The target is a DUF4145 domain-containing protein from Bradyrhizobium. Its binding site is a largely helical surface, where hydrophobic side chains mingle with polar ones and loops line the edges.

Target sequence: MARLKSHTAEQITSAVKEIQEQTDRGSAIVGAAMMEEMLTIVLQKRMTDMNRTHYDAFFGQNGPGSTLSNKIELFYAFGLCNEPLYKAMHDIRSIRNRFAHRIEPLTFGDPSIAELVDNLSSVPFDAPNRRQKFTGLLTLILSLIFATGTDDIRVKFIGETHSVLYIDLLKQLLPEHADVMDKVFAKYNAD

Starting minibinder: MTAEEREKEIKAFLEEAKKVFSEEFYEKVAKFIKAFKRLLIGDDDDGGRIVDISRDQLRLALALPFAFFANSNGSKSTILKD

Every structure here is computed, and every effect on binding comes from calculation rather than experiment. Mutations always belong to the binder, and the residues they contact belong to the target. Each design is built on, and compared with, the best so far: the incumbent.

Think of S54E+A67W+F69S as a large downgrade to predicted binding. Originally, A67 rests against target L174, while S54 and F69 only graze the surface. The variant cannot be placed reliably. Tryptophan may be too bulky at 67, but the three effects can't be separated.

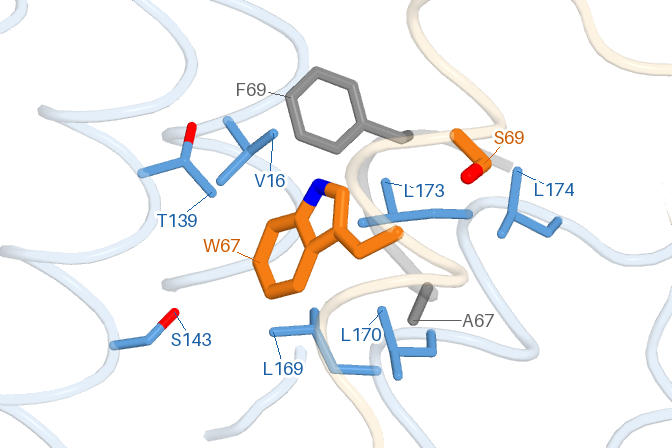
A67W and F69S near target T139, S143 and L174, with old side chains gray, new ones orange and target residues blue. These views use one predicted model apiece and draw its polar contacts as dashes; some don't hold up in repeat predictions, and the text doesn't count them.

A35I+I41V+S72K renders the binder much less potent in the prediction. A35, on the second helix, had nestled against target F125, with I41 brushing N82 and S72 meeting Q20. No dependable complex emerges, so crowding by isoleucine at 35 is only a guess.

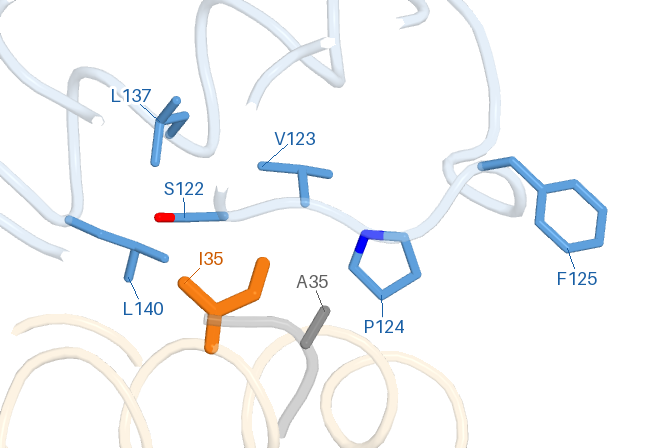
A35I beside target V123, P124 and F125.

Predicted consequence of E9Q+F21W+F68M: greatly weakened binding. Of the three, only F68 had steady contacts, with target I12, V16 and T139. Flexible methionine might fill that patch poorly, though the docking is uncertain and the other mutations could be responsible.

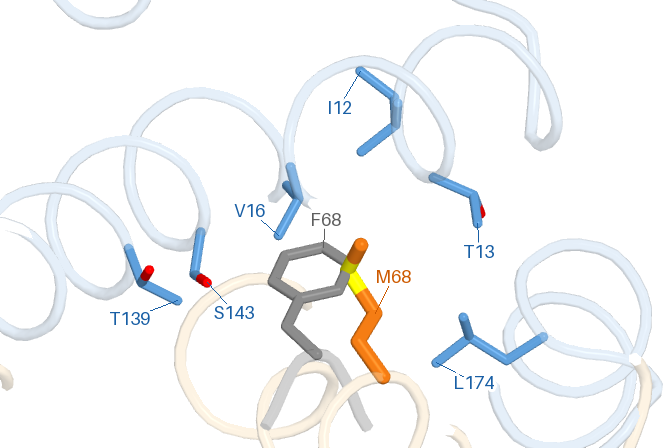
F68M overlaid on the earlier pose, near target I12, V16 and T139.

With R59K in place, modelled binding is far weaker than the incumbent's, and the binder finds no convincing position. R59, on the third helix, had no stable partner and lysine keeps its charge, so the contacts don't explain this.

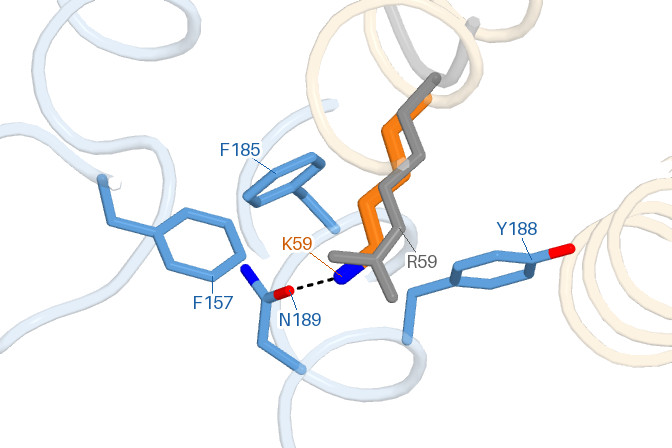
R59K with target F157, F185 and Y188.

In the E16F+L39T+K76Y variant, the predicted bond with the target is much weaker. E16 and K76 had no lasting contacts, whereas L39 lay against target P84, L85 and L140. Small, polar threonine is a plausible culprit in that greasy spot, but there is no trustworthy structure to check.

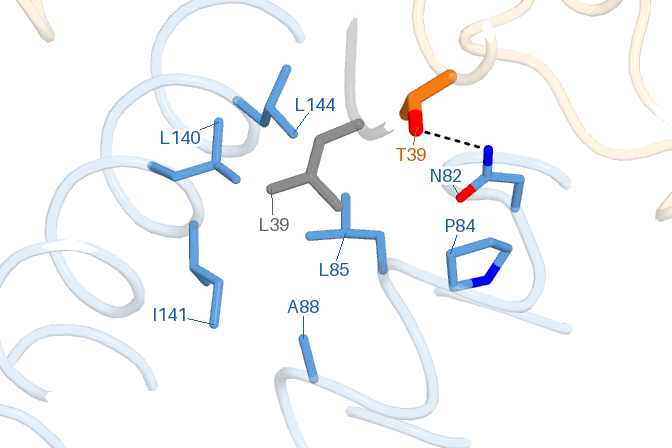
L39T among target P84, L85 and L140.

Think of L39I as a downgrade to computed binding. The fit against target P84, L85 and L140 gives way to an uncertain placement. Isoleucine is as hydrophobic as leucine but, like threonine, branches next to the backbone, which suggests that shape matters here.

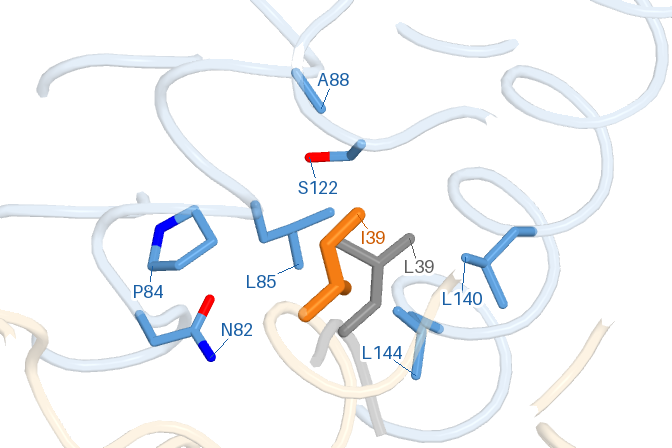
L39I among target P84, L85 and L140.

A63Q+N71T+L80K is expected to render the binder far less potent. A63 and N71 made only glancing contacts, while the binder's loop residue L80 leaned on target V180. Lysine may suit that nonpolar neighbor badly, though the complex is too uncertain to assign blame.

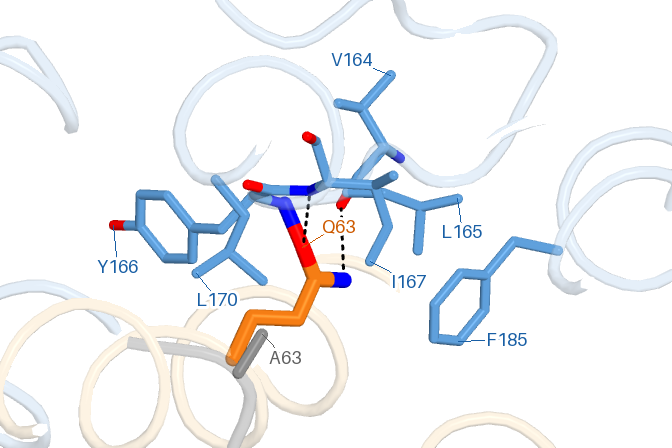
A63Q near target Y166, I167 and L170.

Modelled consequence of F13I+F36L+P65L: sharply weakened binding. F13 had no regular partner, P65 skimmed target T139, L140 and S143, and F36 pressed against F125, L137 and L140. Losing that ring could leave a gap, but the variant's position is unresolved and the cause stays open.

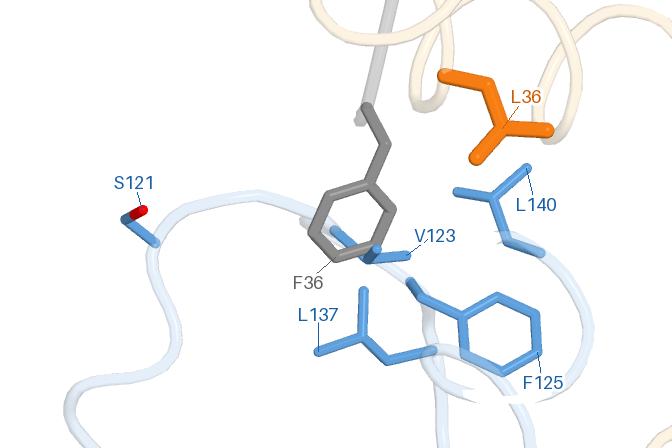
F36L near target F125, L137 and L140.

With F68K in place, predicted binding is far weaker, and no reliable arrangement is found. The mutation puts a charge where phenylalanine covered target I12, V16 and T139. Burying it there would probably be costly.

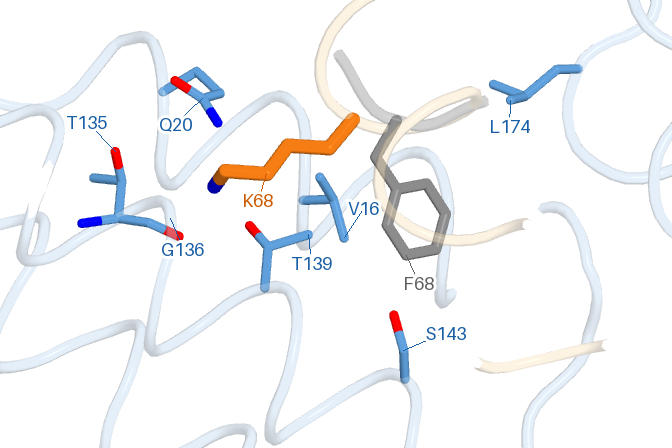
F68K overlaid on the earlier pose, near target V16, T139 and S143.

In the P65T variant, the computed bond with the target is stronger than the incumbent's. Proline hardly met the surface, but threonine hydrogen-bonds to target S143 through both backbone and side chain. It offers a hydroxyl, which proline and leucine lack, and restores a backbone NH to the third helix, which may explain the gain. The binder shifts, bringing F69 against target G136 and breaking K31's salt bridge with D126. This design becomes the incumbent.

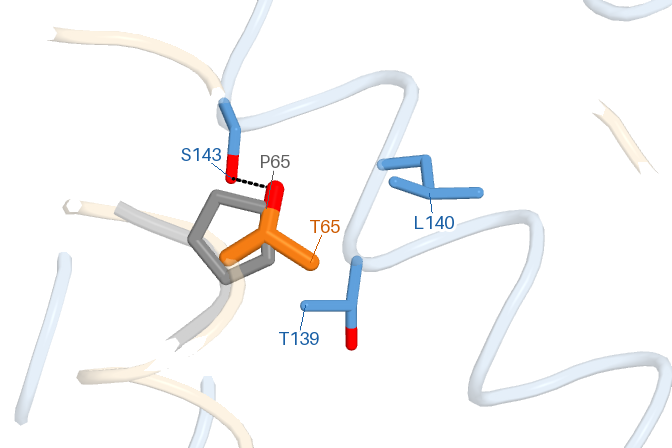
P65T beside target T139, L140 and S143.

Think of F32Y+L40V+V51L as a large upgrade to predicted binding. F32 lay against target Q132, K133 and G136. Tyrosine sits against F125, A127, G136 and L140 and hydrogen-bonds to the Q132 backbone, so a ring with a polar tip seems well suited. V40 keeps the contact with target L144, and L51 keeps C81 and N82 while leaving target L80.

The binder also resettles, with F13 and E16 reaching target Y166 and F21 reaching L170. No single mutation can take the credit, and all three join P65T in the incumbent.

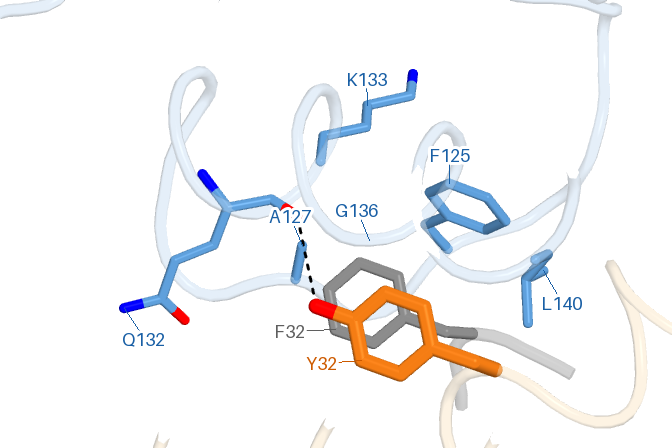
F32Y near target F125, A127, Q132 and G136.

A12K+E16A+I41T renders the binder much less potent in the model. K12 gains a salt bridge with target D191, A16 trades Y166 for K187 and Y188, and T41 just brushes N82. Meanwhile, binder F13 leaves Y166, and F21 loses L170 and L174. The new contacts apparently don't make up for the old ones.

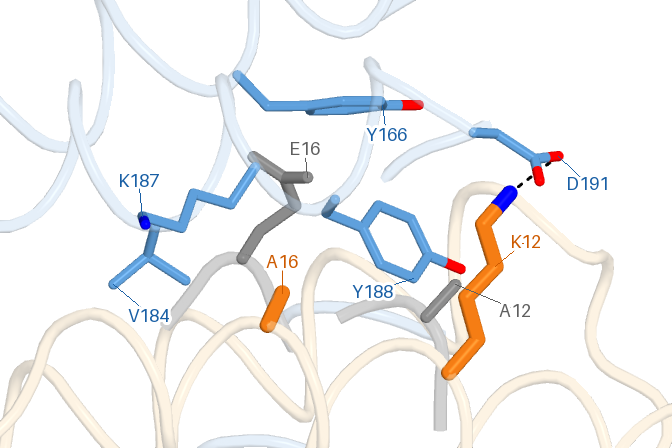
E16A and A12K with target Y166, K187, Y188 and D191.

Predicted consequence of F68L: roughly preserved binding. Leucine retains target I12, T13, V16 and T139, but gives up L142 and S143, and binder E16 and F21 lose contacts elsewhere. A branched hydrophobe seems adequate in this setting, though the incumbent keeps its phenylalanine.

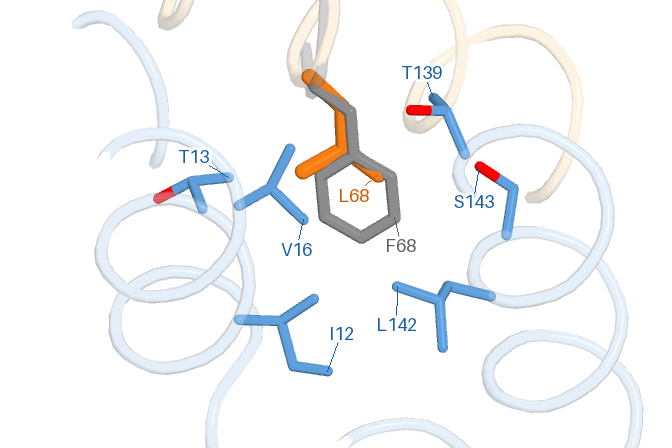
F68L among target I12, T13, V16 and T139.

With A61F in place, computed binding is far weaker. Alanine touched target L144, and phenylalanine extends to L140 and S143 as well. However, binder L39 loses target L140 and L51 loses N82, suggesting that the ring disrupts an already snug fit.

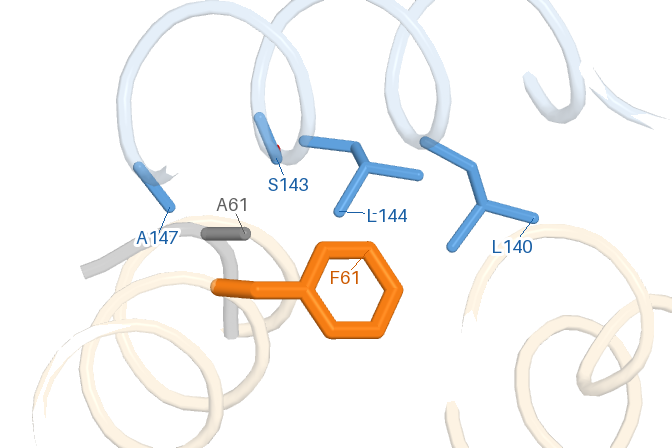
A61F against target L140, S143 and L144.

In the R38Q+S72Y+L80Y variant, the predicted bond with the target is about as strong as the incumbent's. Y72 spreads from target Q20 onto V16 and K17 and hydrogen-bonds to T139. Y80 keeps leucine's partners, H177, V180 and M181, and adds a hydrogen bond to H177. Q38, though, exchanges P84, V123 and a hydrogen bond to the S122 backbone for contact with P124. Gains and losses may cancel, and the incumbent stays.

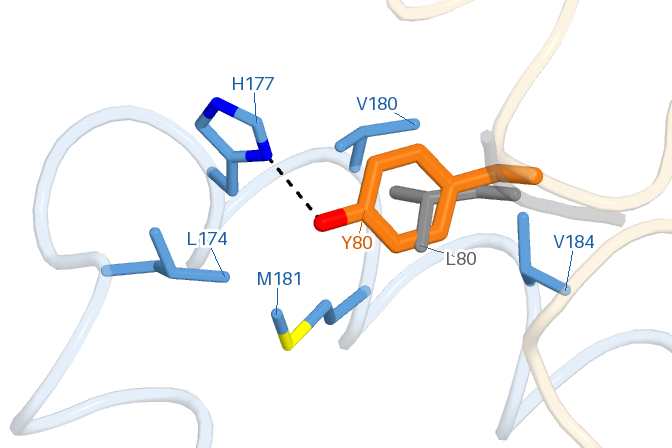
L80Y beside target H177, V180 and M181.

Think of L60W as a downgrade to modelled binding. Leucine sat among target F146, A147, T150, I153 and F157. Tryptophan instead meets R154, L174, H177 and M181, and the binder shifts, with F13 and E16 losing target Y166. The larger ring probably doesn't fit the original pocket.

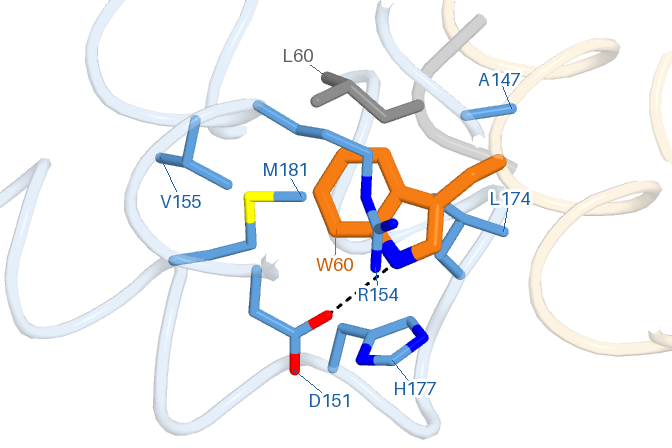
L60W near target R154, L174, H177 and M181.

The best design overall carries F32Y+L40V+V51L+P65T. It has a confidently modelled interface and is predicted to bind far better than the starting binder.

Final sequence: MTAEEREKEIKAFLEEAKKVFSEEFYEKVAKYIKAFKRLVIGDDDDGGRILDISRDQLRLALALTFAFFANSNGSKSTILKD

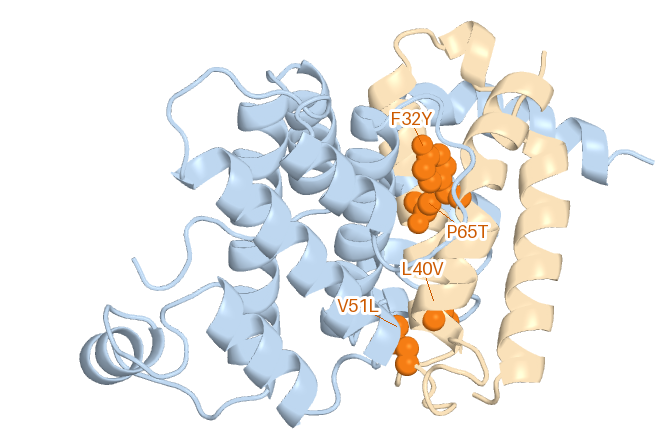
The final complex, with the target pale blue, the binder pale orange and side chains changed from the start as orange spheres.

So what does this target want? The predictions favor hydrophobic packing from the binder's second and third helices, supported by well-placed hydrogen bonds. That means leucine at 39 against target P84, L85 and L140, leucine at 60 by F146 and I153, a small residue at 61, and phenylalanine or leucine at 68 over I12 and V16. Threonine at 65 supplies hydrogen bonds to target S143. Tyrosine at 32 is favored together with V40 and L51, in a pose that lays binder F13 and F21 against target Y166 and L170, respectively.

The predictions argue against bulky rings at 60 or 61, lysine at 68, branching next to the backbone at 39, and swapping R59 for lysine. An added contact is worth little if the rest of the binder has to give up its fit to make it.